Researcher: The target is a DUF6950 domain-containing protein: MFEKVKEVVEDYKGKDHVRGLRDCNLMVLKIFDEENYEKMRGRYSTITGGIRASKRAYGVVSMYEYLVKNNDFKEVPKDFIQPFDVIAFPESHNIYLCLGQLWFGVNDFDEFGVISPSDYADGNYMIFRKE

The starting minibinder is: MSEFMKERVEVLKKLSRSELEKLYIILSGFYDSLETGEEVEDVEELIKKYLSPESAKAILEIVESIAAHGSESDIKELVDQIGKLLQ

Structure prediction before any mutation:
């Protein structure tokens, strides 16, 4: 787990968000579900193309549905967040990876990077953990 | 109706009737393609082609929210709500 997360974070850090090649959904899949990552990578470049690729690859149209319906993931209360938990913001489309005191994901400059949780502390988000 | 769908309906109400008619056809076809697996034209390009820039942006934001945290049934309900507005 740690080695895979480190590999993906180092690969993504400082690079632009690119739908279908380097995006938040692909980040989660590359860490936690490499089989579906390979089915998805390079298969879309538009929002609606992503929906269709997701339906084809894992039977649902959103990462949220994937996390809820995947028996390997459980929702975790905010107070019990741990490293490598997935943070999902249903209202803003944002997905982040918990690294401990910091989160990792796409920043305000449309680049992957480390962000402070305090910028989002009052936000309406959910936490998912792979068991 | 969910709070997300209520907000989406308010966006739909801002579209012209011509835009709603085109969008109904586009999204109905998209939903059908998800059910059948049939290859179809790029829906995002169709939305941009037939709707004003402001309307297309608003609609694609709705579709992106469905892609992030919605379901296939949200797409169907969006189509149904457009149909109701066209009554």

Modeller: All structures and outcomes here come from comparing computed models, not from measurements.

Researcher: The first design combines F30T, E44N and H69S in the binder. Phe30 touches target Thr48 and Ile51, Glu44 meets target Thr46 through Thr48, and His69 lies against target Tyr64 and Pro90. What happens?

Modeller: It greatly underperforms the start in silico. No reliable pose emerges, and no single mutation can be blamed.

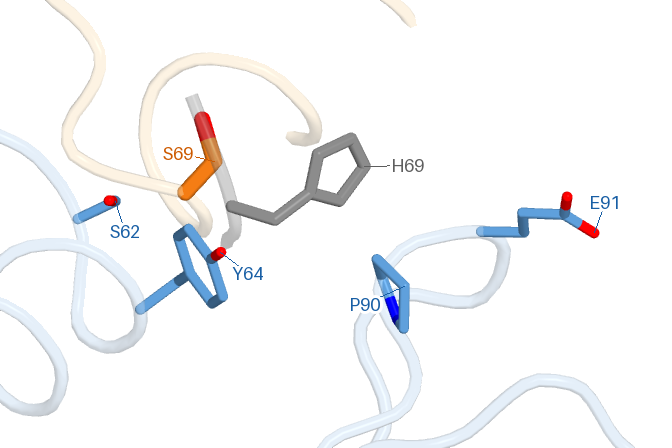
H69S overlaid on the starting pose near target Tyr64 and Pro90, with the old side chain gray, the new one orange and target residues blue. Here and below, any dashes link polar atoms that lie close in one sampled model; the discussion ignores those that don't recur across predictions.

Researcher: And F30D alone, replacing the ring against target Thr48 and Ile51?

Modeller: Predicted affinity is far lower. The binder's placement is uncertain, but a charge probably suits this largely nonpolar patch poorly.

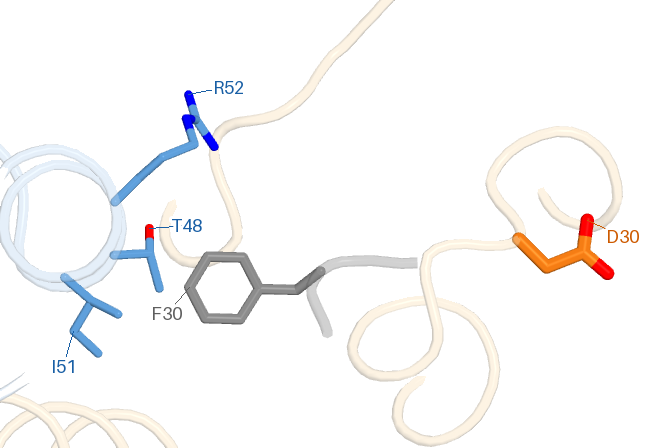
F30D overlaid on the starting pose beside target Thr48, Ile51 and Arg52.

Researcher: What about H69M? The histidine touches target Tyr64 and Pro90, hydrogen-bonding to the latter's backbone.

Modeller: It is computed to be favorable and enters the parent sequence. Methionine loses that bond but keeps both neighbors, perhaps fitting their rings better. Binder Ser65 also gains a hydrogen bond to target His93.

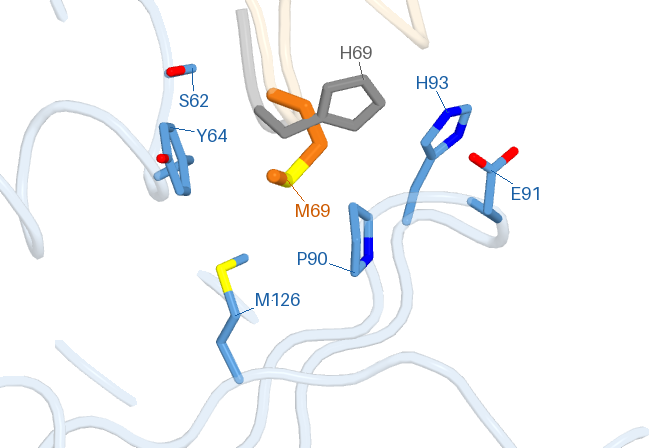
H69M among target Tyr64, Pro90 and His93.

Researcher: Next come E39W, V43L and A67F. Glu39 pairs with target Arg52 and Arg56, Val43 touches target Thr48, and Ala67 touches target Ile51.

Modeller: Predicted affinity falls far below the parent sequence's. Trp39 loses the salt bridges, Leu43 keeps its contact, and Phe67 adds target Ile47 and Gly50, while binder Leu34 leaves target Ile51. Lost charge pairing or crowding could be responsible.

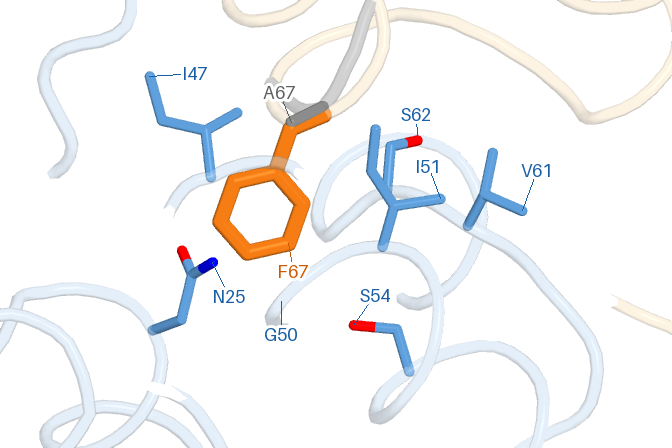
A67F beside target Ile47, Gly50 and Ile51.

Researcher: How does A67N fare, where alanine rests on target Ile51?

Modeller: It underperforms in silico. Asparagine keeps that contact and adds hydrogen bonds to the target backbone at Val61 and Met63, which may not repay burying a larger, polar group.

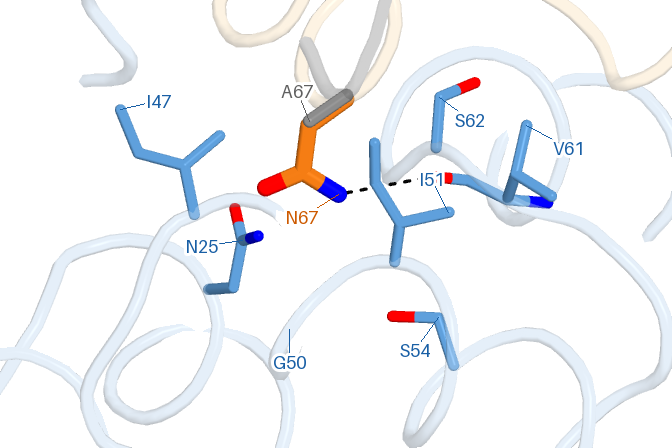
A67N near target Ile51 and Val61.

Researcher: And S71P, at a loop serine that only grazes target Val61 and Glu65?

Modeller: It is computed to be strongly unfavorable. Its own contacts are unchanged and don't explain this. Proline may strain the loop; nearby contacts shift, and binder Ser65 loses its bond to target His93.

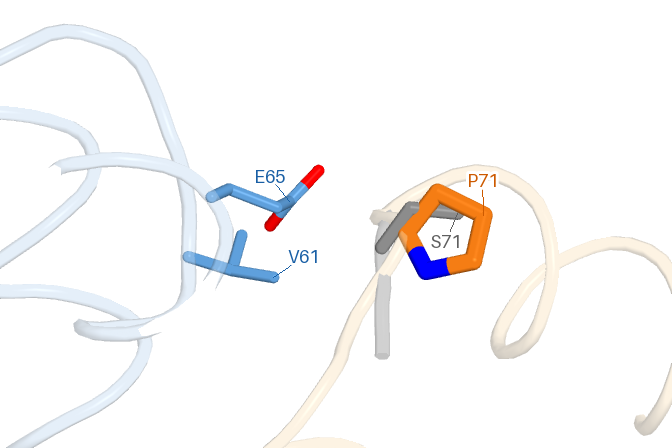
S71P opposite target Val61 and Glu65.

Researcher: L34R replaces a leucine lying against target Ile51 and Arg52. What follows?

Modeller: Much lower predicted affinity, with no dependable pose. Arginine plausibly sacrifices nonpolar packing and repels target Arg52.

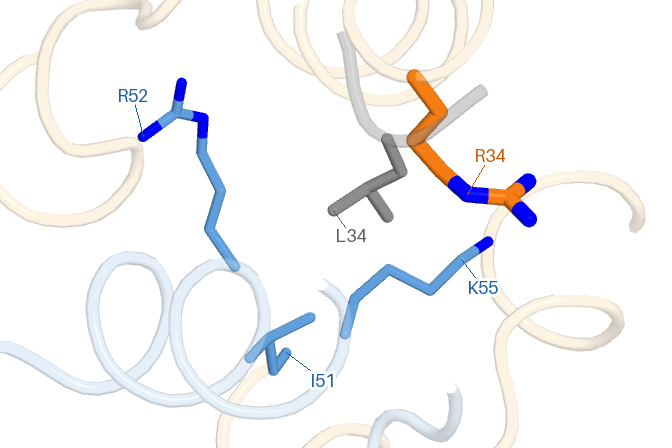
L34R overlaid on the parent pose near target Ile51, Arg52 and Lys55.

Researcher: What of E44D? The glutamate touches target Thr46 and hydrogen-bonds with target Ile47 and Thr48.

Modeller: This design outperforms the parent sequence by a wide margin in silico and replaces it. Aspartate bonds to both threonine side chains and the backbone of Ile47 and Thr48. Its shorter reach seems to let it cap the start of this target helix, where free backbone NH groups welcome a negative charge.

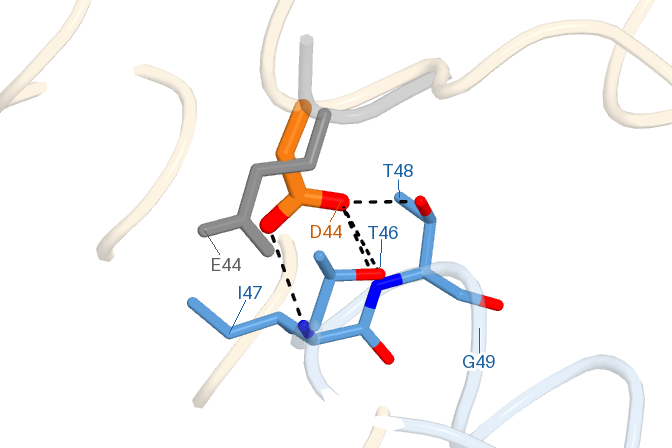
E44D beside target Thr46, Ile47 and Thr48.

Researcher: Now take E38F, E64Q and A67T. Glu38 skims target Arg52, Glu64 pairs with target Arg19 and touches Ile47, and Ala67 meets target Ile51.

Modeller: Together they are computed to be highly unfavorable. Without a trustworthy pose, a lost salt bridge and crowding at binder position 67 are only possibilities.

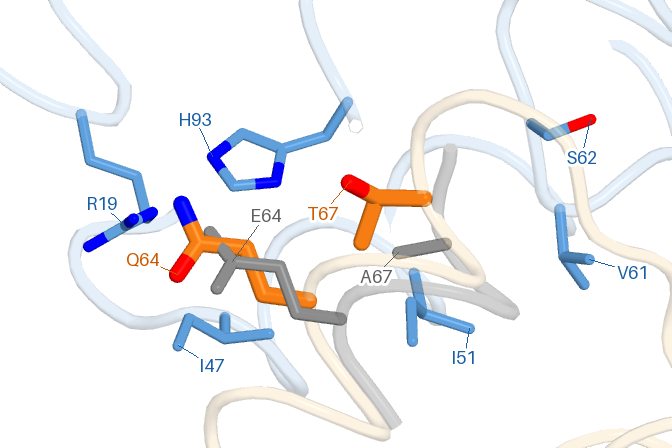
A67T and E64Q with target Arg19, Ile47 and Ile51.

Researcher: What if M69H restores histidine, where methionine now touches target Tyr64, Pro90 and Met126?

Modeller: Predicted affinity is lower. The bond to target Pro90 returns, but the Met126 contact goes, as does binder Ser65's bond to target His93. Flexible nonpolar packing again appears preferable.

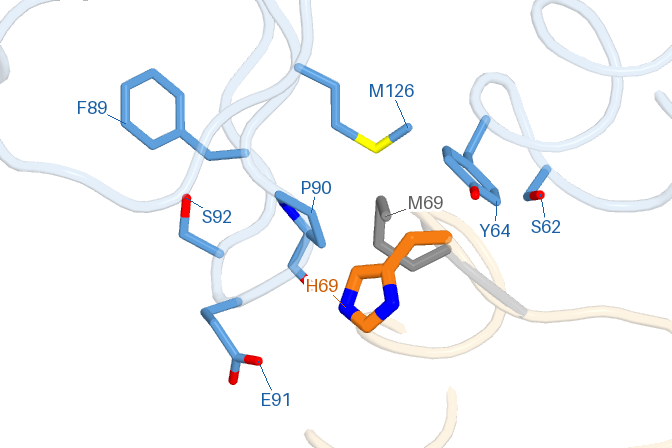
M69H among target Tyr64, Pro90 and Met126.

Researcher: And A67L, at the alanine facing target Ile51?

Modeller: It underperforms heavily in silico. Leucine additionally reaches target Ile47 and Gly50, while binder Ser65 loses its bond to target His93. Extra bulk probably alters how the binder helix sits.

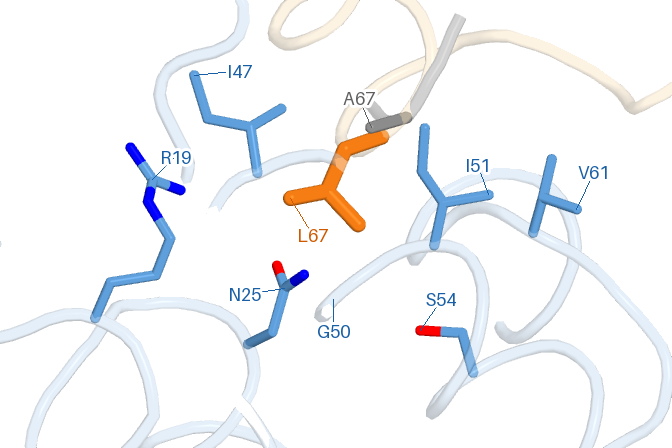
A67L near target Ile47, Gly50 and Ile51.

Researcher: E39D shortens a glutamate paired with target Arg56. Does that matter?

Modeller: Predicted affinity is about the same, so Glu39 stays. Aspartate pairs with both target Arg52 and Arg56, suggesting this binder loop accommodates either acid.

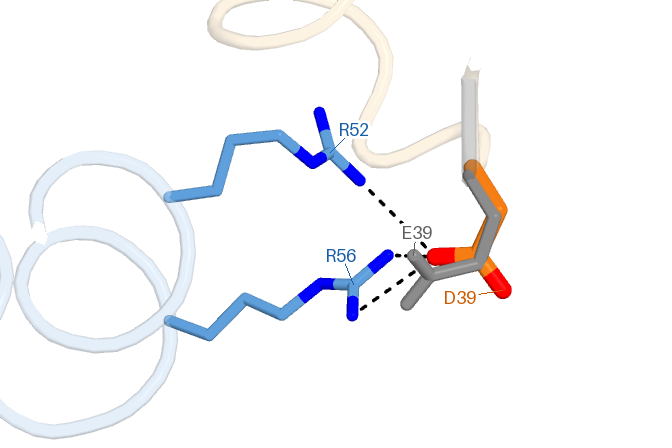
E39D with target Arg52 and Arg56.

Researcher: What about D44G, at the aspartate bonded to target Thr46, Ile47 and Thr48?

Modeller: Predicted affinity drops sharply. Glycine merely brushes Thr48, and binder Glu64 loses its salt bridge to target Arg19. Removing the cap likely loosens neighboring contacts too.

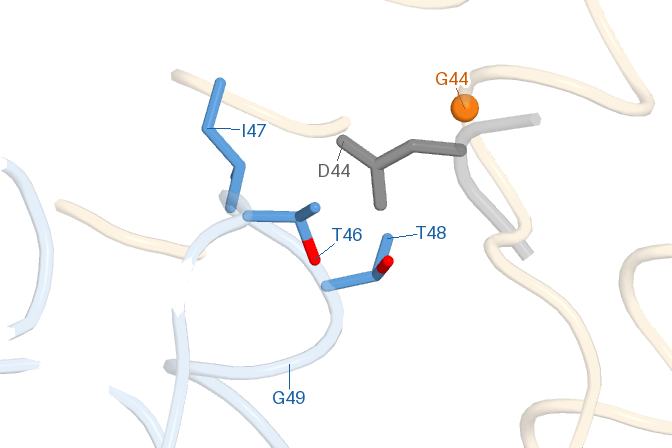
D44G beside target Thr46, Ile47 and Thr48.

Researcher: And I66M, where isoleucine hardly reaches target Val61 and Ser62?

Modeller: It is computed to be unfavorable. Methionine is equally peripheral, so its contacts offer no explanation, though binder Glu35 loses a salt bridge to target Lys55.

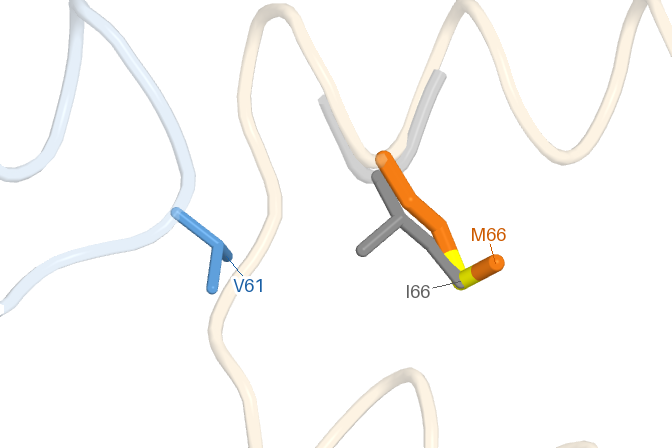
I66M near target Val61.

Researcher: Consider D44E, E64K and A68S. Asp44 caps the target helix, Glu64 pairs with target Arg19, and Ala68 meets target His93 and the Tyr64 backbone.

Modeller: The design substantially underperforms in silico. Glu44 bonds less extensively, Lys64 loses the salt bridge, and Ser68 keeps alanine's contacts. The first two are plausible causes, apparently not offset by binder Asp42's new bonds to target Thr46 and Thr48.

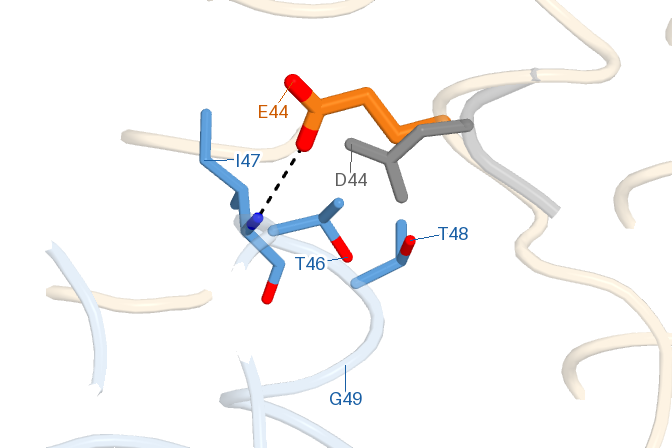
D44E with target Thr46, Ile47 and Thr48.

Researcher: How about V63I, at a valine touching target Ile47?

Modeller: It is essentially neutral in silico, so valine remains. Isoleucine also reaches target Thr48, without evident benefit.

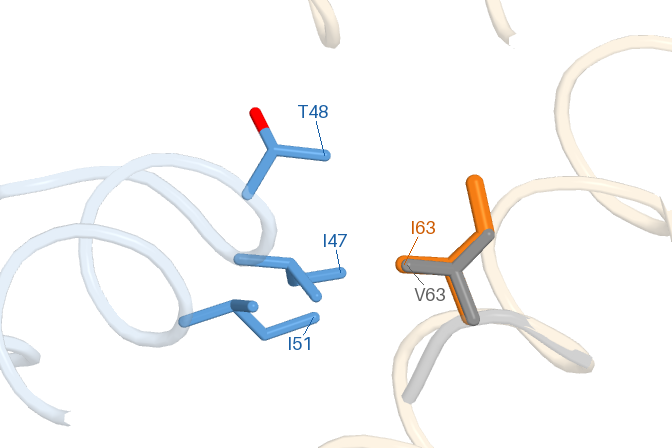
V63I near target Ile47, Thr48 and Ile51.

Researcher: What do F30L, V43G and V63M do together? Phe30 touches target Thr48, Ile51 and Arg52, Val43 touches target Thr48, and Val63 touches target Ile47.

Modeller: Predicted affinity is higher, and all three join the parent sequence. Leu30 keeps target Thr48 and Arg52, Gly43's backbone bonds to Thr48, and binder Met63 shifts onto that same threonine. Binder Asp42 gains a bond to target Thr46. The binder may settle better around the helix start, but no mutation earns individual credit.

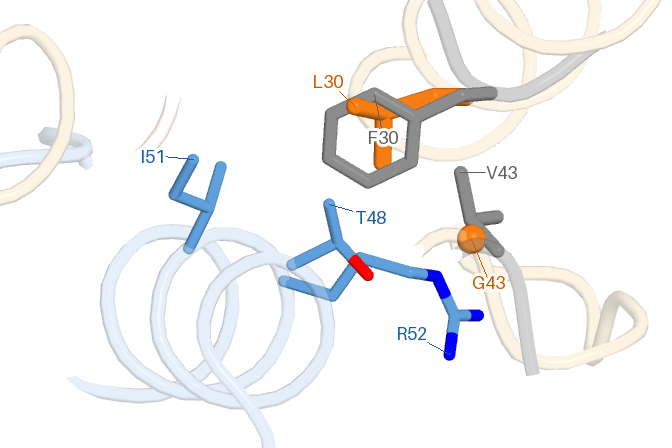
F30L and V43G beside target Thr48, Ile51 and Arg52.

Researcher: And D44N, G70Y and E72D? Asp44 caps the target helix, Gly70's backbone bonds to target Ser62, and Glu72 pairs with target Lys55.

Modeller: The combination is computed to be very unfavorable. Contacts change too little to explain it. Losing the cap's charge or glycine's loop flexibility might contribute.

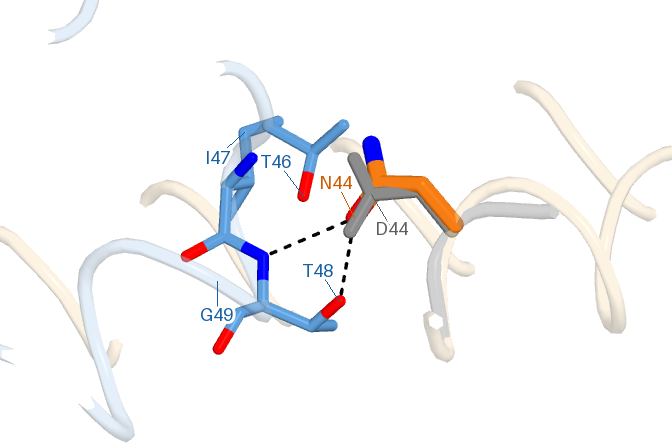
D44N beside target Thr46, Ile47 and Thr48.

Researcher: Which design ranks highest overall?

Modeller: The one carrying F30L, V43G, E44D, V63M and H69M, with far higher predicted affinity than the start: MSEFMKERVEVLKKLSRSELEKLYIILSGLYDSLETGEEVEDGDELIKKYLSPESAKAILEIMESIAAMGSESDIKELVDQIGKLLQ

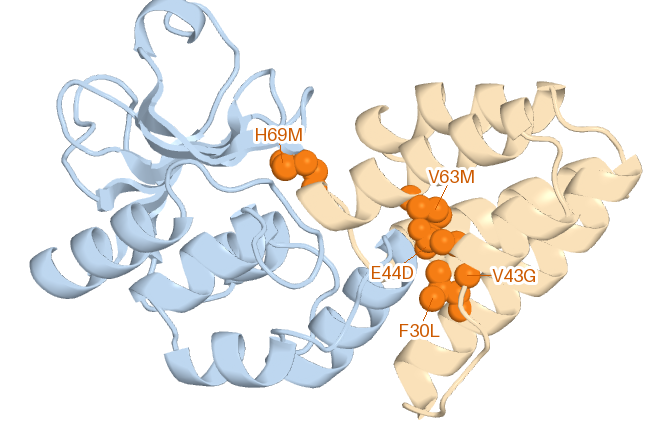
The final complex, with the target pale blue, the binder pale orange and side chains differing from the start as orange spheres.

Researcher: So what does this target want from a binder?

Modeller: The predictions most clearly favor aspartate at binder position 44, capping the target helix at Thr46 through Thr48. They also favor nonpolar side chains at binder positions 30 and 34 against target Thr48, Ile51 and Arg52, a small alanine at 67 against target Ile51, and methionine at 69 against target Tyr64 and Pro90. Binder acids at 39, 64 and 72 face the target's arginines and Lys55, though their charges are never removed in isolation.

The predictions argue against aspartate at 30, arginine at 34, methionine at 66, larger residues at 67 and proline at 71. Fit appears to matter more than added contacts.